The target is bacterial ribose-5-phosphate isomerase B.

Target sequence: MKIAIGSDHGGYSLKEMIKEHLQSQGHELLDVGTHSLDSVDFPDYSAQVCQKLDVQEAELGILICGTGIGMSIAANKHKGIRAALVHDVYSAKMTRAHNNSNVLCMGARVIGDELAKMIVDTWLSTDFEGGRHQRRLDKLEGESC

Starting minibinder sequence: HTVLEQILDKLDEVVRELGLSARAQRLMRRAVREAYEEARGDTDMFVFLLRNKLERVGGVSDDDIWESYKRVGRAGVIAMKEDARRRQ

Backbone model:
Amino acid sequence: MKIAIGSDHGGYSLKEMIKEHLQSQGHELLDVGTHSLDSVDFPDYSAQVCQKLDVQEAELGILICGTGIGMSIAANKHKGIRAALVHDVYSAKMTRAHNNSNVLCMGARVIGDELAKMIVDTWLSTDFEGGRHQRRLDKLEGESC
Amino acid sequence: HTVLEQILDKLDEVVRELGLSARAQRLMRRAVREAYEEARGDTDMFVFLLRNKLERVGGVSDDDIWESYKRVGRAGVIAMKEDARRRQ
């Protein structure tokens, strides 16, 4: 699967570990950066991941910063993106199954490496259930309430 | 045909399918050409510039701009990467 991945400096080390983990599973990772621990602005990397999805260079995206919150906010301002801030395995499953999220956001200062791997594996392996959940997504994206 | 011509052909297809005016087509073709030329073969820069320039085209709905951006952007990435492979 083609997956876009990005982080700021606070998420850099976790991004590199998640990238290696997913590459070992046969996924193709499109790493938009950051590429060092030097201080950077997280919205730049959120935008680049979302662009990969816009033009279908990647199917899904992963964004990491210190808490994941900034990445989630930035990504959800991008049209066509359903970004989920996820720090537990149950939420990883449900955001795929019920919300058909296409971007996963995590905080490197919130969760450890092993939990992050479990979250990503669960998120990638869970299918969207459709049905009433699709109808709700249609309301979210096509209705003014 | 040339990479730029392939991208503009896709834009013309999208314009026709969306029922956009001749004025919209002219302005959007200019936006595409400028994005391609300024990107200088960098596909990421092309997609970034394409979005920004198309969003500035007046008289076209936001939904039609968005659809055009996605379809023309994908066509551009494909054509530019194919051309890069042929030059190796």

All structures and effects on binding described here come from computation, and none has been measured.

## Variant 1

F48Y+Y69F is predicted to weaken binding greatly, so the starting design remains the incumbent. In that design, binder Y69 on helix 4 lies against target D54 and hydrogen-bonds to it, while binder F48 on helix 3 only grazes target Q51. The variant cannot be placed reliably on the target. Phenylalanine lacks the hydroxyl that tyrosine can offer an aspartate, which is a plausible cause, although F48Y may contribute.

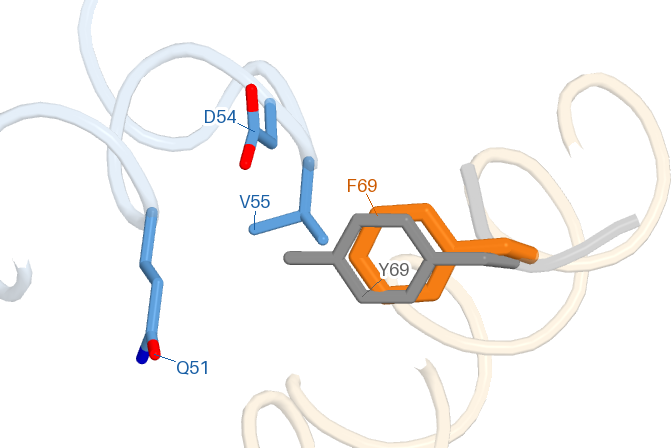
Y69F near target Q51, D54 and V55, with the old side chain in gray, the new one in orange and target residues in blue. The close-ups each come from a single predicted structure, whose polar contacts are dashed; only those that persist from model to model count as bonds in the text.

## Variant 2

With R74A+V77E+K81F, predicted binding is sharply reduced. These helix 4 positions face a target loop: binder R74 hydrogen-bonds to target Q56 and the backbone of V55 and Q56, binder V77 rests against target E57, and binder K81 forms a salt bridge with that glutamate. No dependable pose emerges for the variant. Removing both positive side chains and adding an acid probably suits this loop poorly, but the effects cannot be separated.

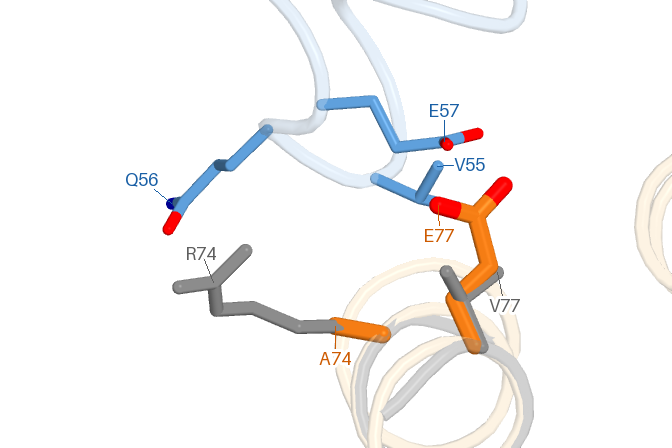
R74A and V77E beside target V55, Q56 and E57, with the variant laid onto the incumbent's pose.

## Variant 3

W66Y+R71E+I78R reduces predicted binding and is dropped. Binder W66, on helix 4, lies against target D54 and K79. Tyrosine keeps the packing with K79 and adds hydrogen bonds to D54 and the K79 backbone, while binder R74 loses its bond to the backbone of target Q56. Binder positions 71 and 78 have no lasting target contact before or after. New hydrogen bonds evidently do not guarantee a better prediction.

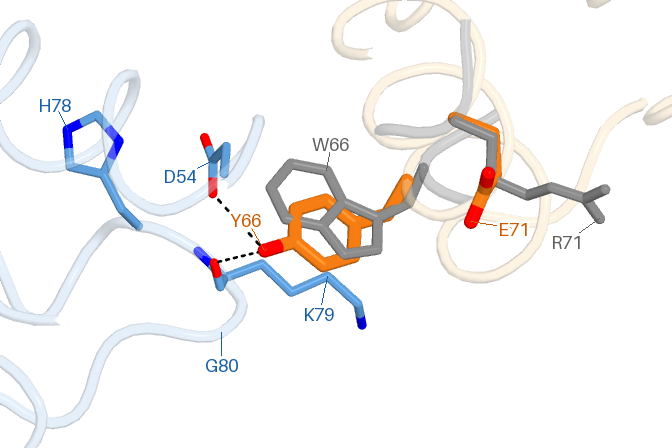
W66Y and R71E, shown with target D54, H78, K79 and G80.

## Variant 4

Predicted binding is reduced by A22E+W66Y+K81R. Binder Y66 again hydrogen-bonds to target D54 and the K79 backbone, and binder K70 now settles against D54. Binder R81 preserves the salt bridge to target E57 but sits close to the positive charge of target K52. That repulsion may offset the added contacts, as may the replacement of the broad tryptophan ring. Binder position 22, on helix 2, does not engage the target.

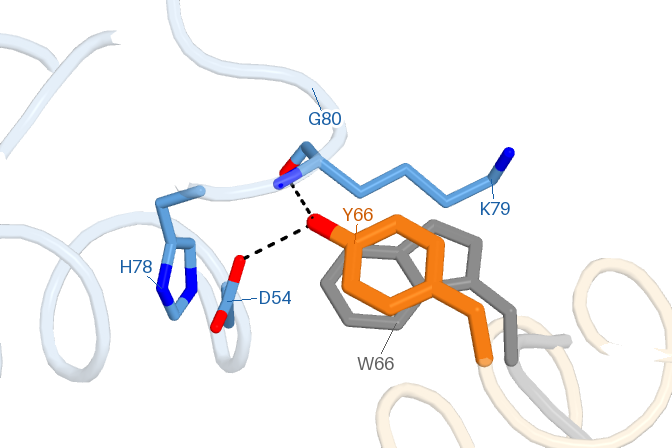
W66Y among target D54, H78, K79 and G80.

## Variant 5

V47Y+W66Y+V77W is predicted to weaken binding severely, leaving the starting design as the incumbent. Binder V47 normally fits against Q51 and V55 on a target helix, and binder V77 against target E57. The variant has no trustworthy pose from which to read new contacts. Large aromatic rings may crowd sites that accommodate valine, though W66Y could share the blame.

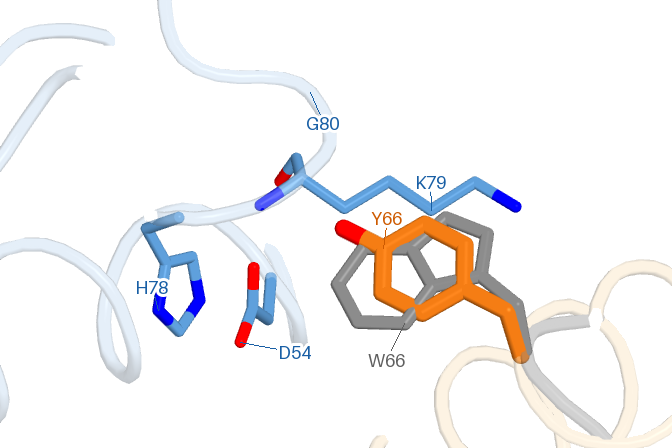
W66Y with target D54, H78, K79 and G80, the variant superimposed on the incumbent's pose.

## Variant 6

N52A+D63N+W66H is predicted to strengthen binding, and all three mutations pass into the new incumbent. On binder helix 4, the salt bridge from D63 to target K79 becomes a hydrogen bond from the neutral N63. Binder H66 still lies against K79 but gives up the packing with target D54, which binder K70 now supplies. Binder R74 loses its bond to the target Q56 backbone, and binder position 52 has no stable contact in either form. Compact polar side chains may suit the surroundings of target K79, but no single mutation can be credited.

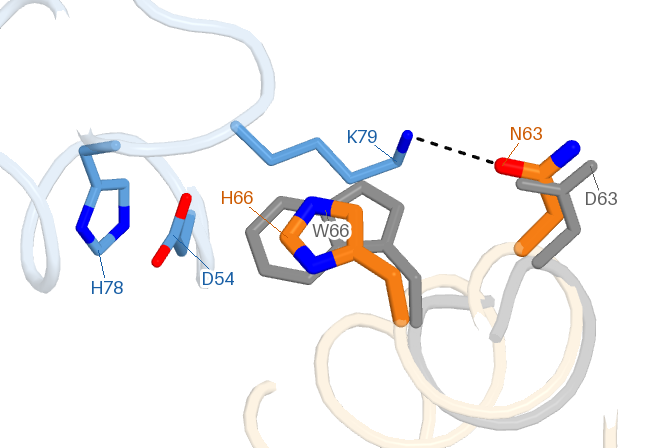
W66H and D63N next to target D54, H78 and K79.

## Variant 7

D9E+K81E lowers predicted binding, and the incumbent stands. Binder position 9, on helix 1, makes no persistent target contact as either acid. At binder position 81, the salt bridge with target E57 gives way to two neighboring negative charges. This reversal is the likelier cause, since it turns an attraction into a repulsion.

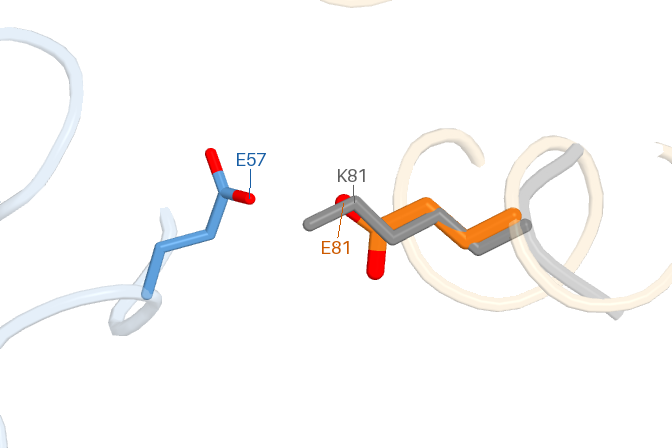
K81E opposite target E57.

## Variant 8

For H66Y+K70S, predicted binding is greatly reduced. The incumbent sets H66 against target K79 and K70 against target D54, whereas the variant's placement is uncertain. Serine has neither the reach nor the positive charge of lysine, so it probably leaves the aspartate less well covered. Tyrosine at binder position 66 again accompanies a loss, although it is not tested alone.

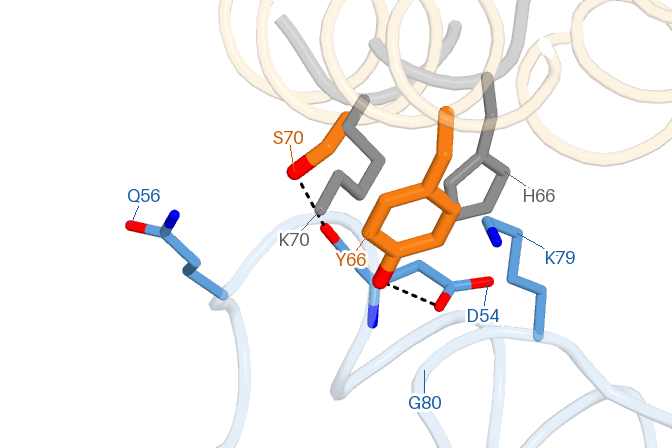
H66Y and K70S with target D54, Q56, K79 and G80.

## Variant 9

T2S+R23E+E55A improves predicted binding and becomes the incumbent. The mutations lie in a binder loop, helix 2 and helix 3, respectively, and none of these positions holds a steady contact with the target before or after. Elsewhere, binder H66 gains a hydrogen bond to the backbone of target K79. A small shift in how the binder sits could be responsible, but the contacts do not show how the mutations would cause it.

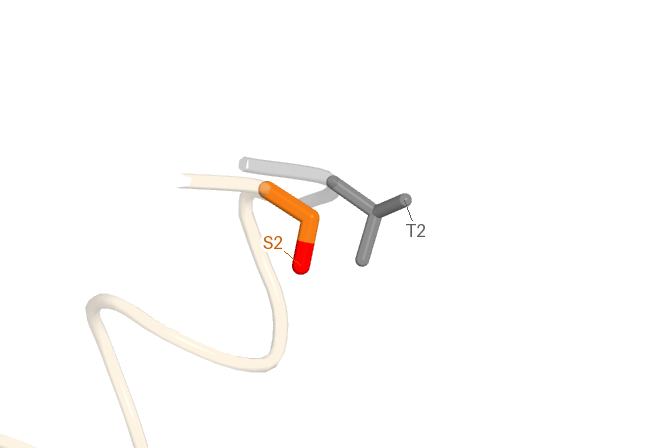
T2S, with no target residue near enough to be drawn.

## Variant 10

R74L+V77K is predicted to weaken binding by a wide margin. In the incumbent, R74 lies along target V55 and Q56 and hydrogen-bonds to Q56, while V77 meets target E57. The variant finds no convincing pose. Leucine can offer packing but no side-chain hydrogen bond. A lysine near E57 looks attractive by charge, yet it either fits poorly or fails to make up for the missing arginine.

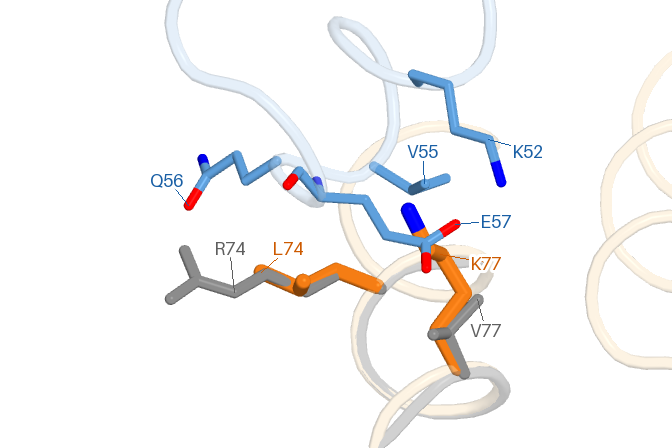
R74L and V77K near target K52, V55, Q56 and E57, with the variant overlaid on the incumbent's pose.

## Variant 11

With F48M+L54F+D62S, predicted binding is essentially unchanged, and the mutations are not kept. Binder position 48 only brushes target Q51 as either phenylalanine or methionine, and binder position 62 is similarly marginal to target K79. Binder position 54 makes no regular target contact. The result fits changes that leave the main interactions in place.

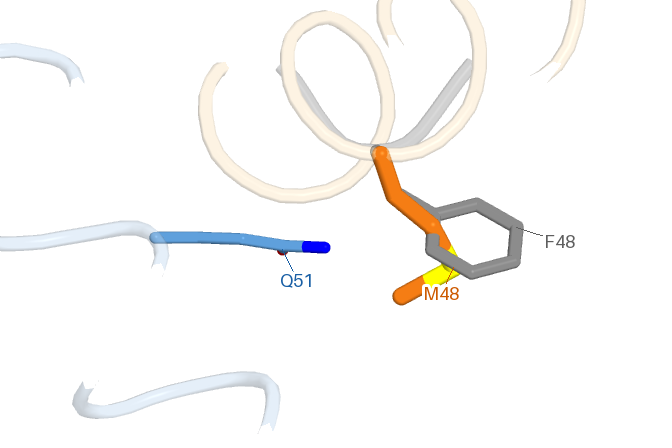
F48M beside target Q51.

## Variant 12

Predicted binding falls steeply with D44L+R74Y. Binder D44, on helix 3, forms a salt bridge with target K52 while lying near the like charge of target E57. Leucine would remove the attraction along with the repulsion. Tyrosine at binder position 74 replaces the flexible, charged arginine along target V55 and Q56 with a rigid ring. Either change could be costly, and the variant's pose is too uncertain to say more.

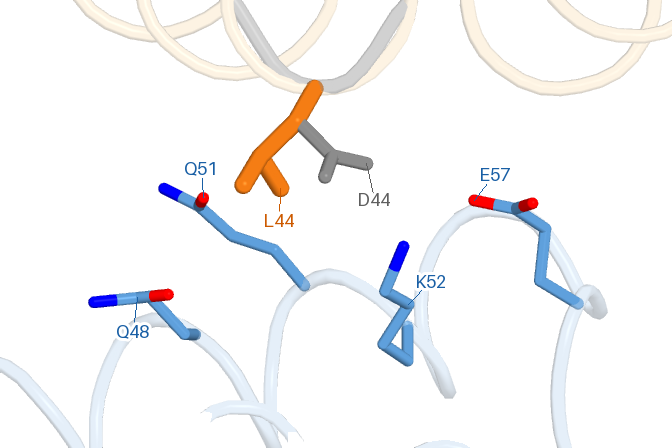
D44L with target Q48, Q51, K52 and E57, the variant placed in the incumbent's pose.

## Variant 13

F48M+A79L leaves predicted binding about where it was, so the incumbent is retained. Binder M48 again makes only glancing contact with target Q51, and binder position 79 on helix 4 does not engage the target as alanine or leucine. Together with variant 11, this suggests that methionine is tolerated at position 48 without offering an advantage.

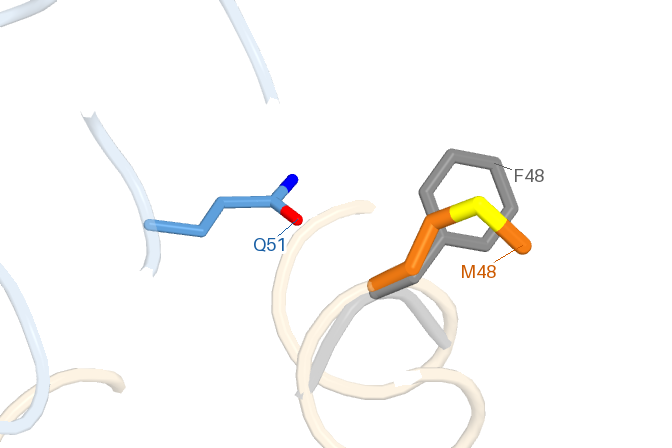
F48M and the nearby target Q51.

## Variant 14

F48T+R51E+R74K is predicted to weaken binding drastically. The incumbent's R51, on helix 3, rests against target H78 and hydrogen-bonds to it. Glutamate is shorter and oppositely charged, so it is unlikely to do the same job. Lysine at binder position 74 keeps the charge beside target V55 and Q56 but lacks arginine's broad hydrogen-bonding group. With no reliable pose for the variant, these two mutations are only stronger suspects than the peripheral F48T.

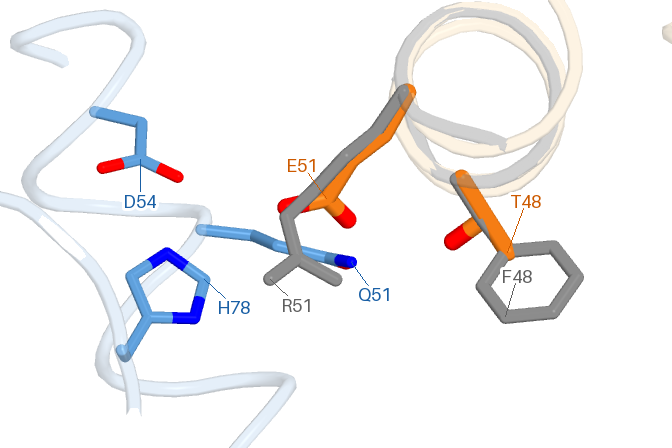
R51E and F48T near target Q51, D54 and H78, with the variant laid over the incumbent's pose.

## Variant 15

Predicted binding is improved by F48S+L54F, and both mutations join the incumbent. Binder S48 skims target Q51 much as phenylalanine does, and binder F54 has no consistent target contact, so the contacts do not explain the gain. L54F also appears in the neutral variant 11, which hints that the small polar serine matters, alone or together with F54. That comparison is imperfect because variant 11 also carries D62S.

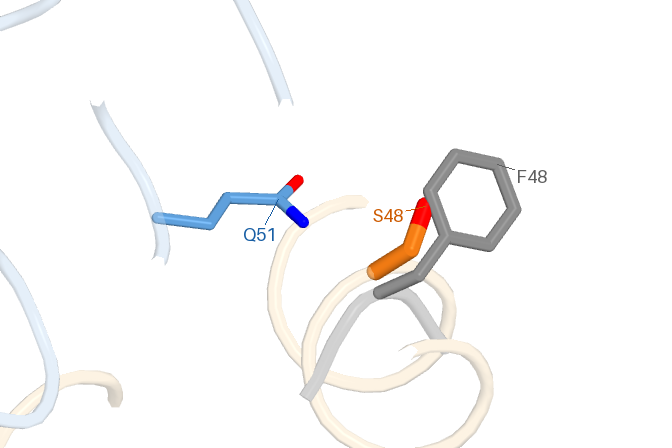
F48S alongside target Q51.

## Variant 16

R51I+N63L+K81M brings a large reduction in predicted binding. In the incumbent, R51 hydrogen-bonds to target H78, N63 hydrogen-bonds to target K79, and K81 pairs with target E57. None of the hydrophobic replacements can make those polar interactions, and the variant has no well-defined position on the target. Nonpolar bulk appears to be a poor substitute on this surface, though the cost at each site is unknown.

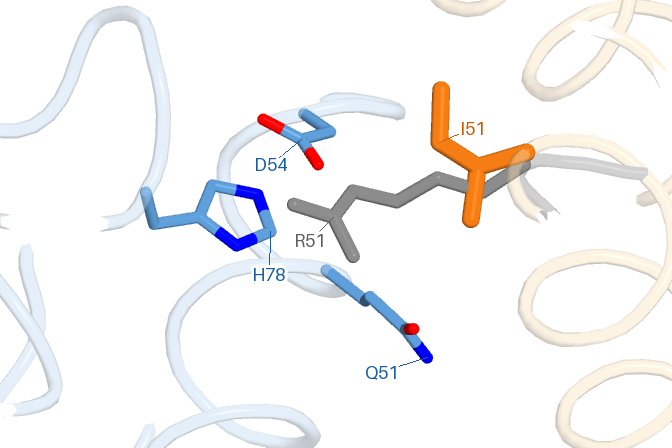
R51I with target Q51, D54 and H78, the variant aligned to the incumbent's pose.

## Variant 17

S48Y+K70A is predicted to weaken binding and is not adopted. Despite its size, binder Y48 hardly reaches target Q51. Binder K70 lies against target D54, whereas A70 only grazes D54 and V55, and binder H66 loses its hydrogen bond to the target K79 backbone. Shortening the lysine may loosen this stretch of helix 4, which would agree with variant 8, although neither variant isolates the change.

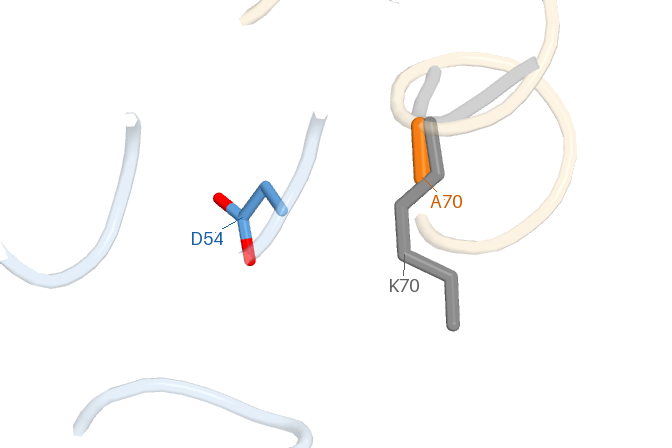
K70A next to target D54.

## What this target wants from a binder

The best design is variant 15, which carries T2S+R23E+F48S+N52A+L54F+E55A+D63N+W66H. Its predicted binding is far better than that of the starting design, and its interface is modelled with confidence.

Final sequence: HSVLEQILDKLDEVVRELGLSAEAQRLMRRAVREAYEEARGDTDMFVSLLRAKFARVGGVSDNDIHESYKRVGRAGVIAMKEDARRRQ

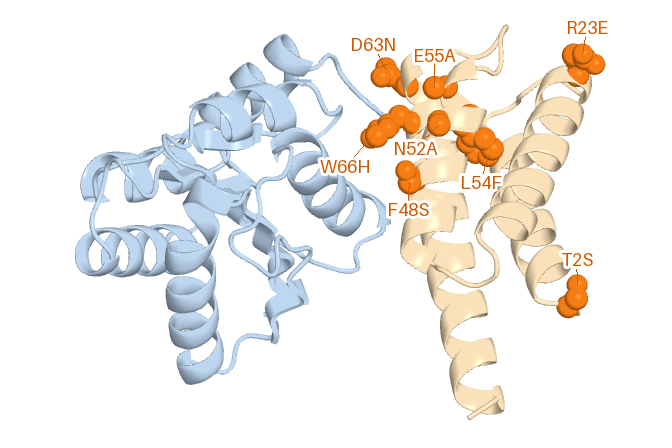
The whole final complex, with the target in pale blue, the binder in pale orange and side chains that differ from the start as orange spheres.

The predictions favor a largely polar face on binder helices 3 and 4. On helix 3, they favor an acid at 44 for target K52, a compact valine at 47 against target Q51 and V55, and arginine at 51 for target H78. On helix 4, binder N63 and H66 supply hydrogen bonds to target K79, while the hydroxyl-bearing Y69 and the long K70 cover target D54. Further along, binder R74 lies over target V55 and Q56 and bonds to the V55 backbone, and a small V77 and positive K81 meet target E57. Serine suffices at the marginal binder position 48, and mutations outside the contact face can accompany predicted gains that the contacts do not explain.

The predictions disfavor combinations that replace binder R74 or R51, shorten K70, remove the Y69 hydroxyl, put tyrosine at 66, enlarge the valines at 47 and 77, or place an acid beside target E57. They also disfavor trading polar partners for hydrophobic side chains. Because every variant combines mutations, these preferences are better supported as a pattern than at any one position.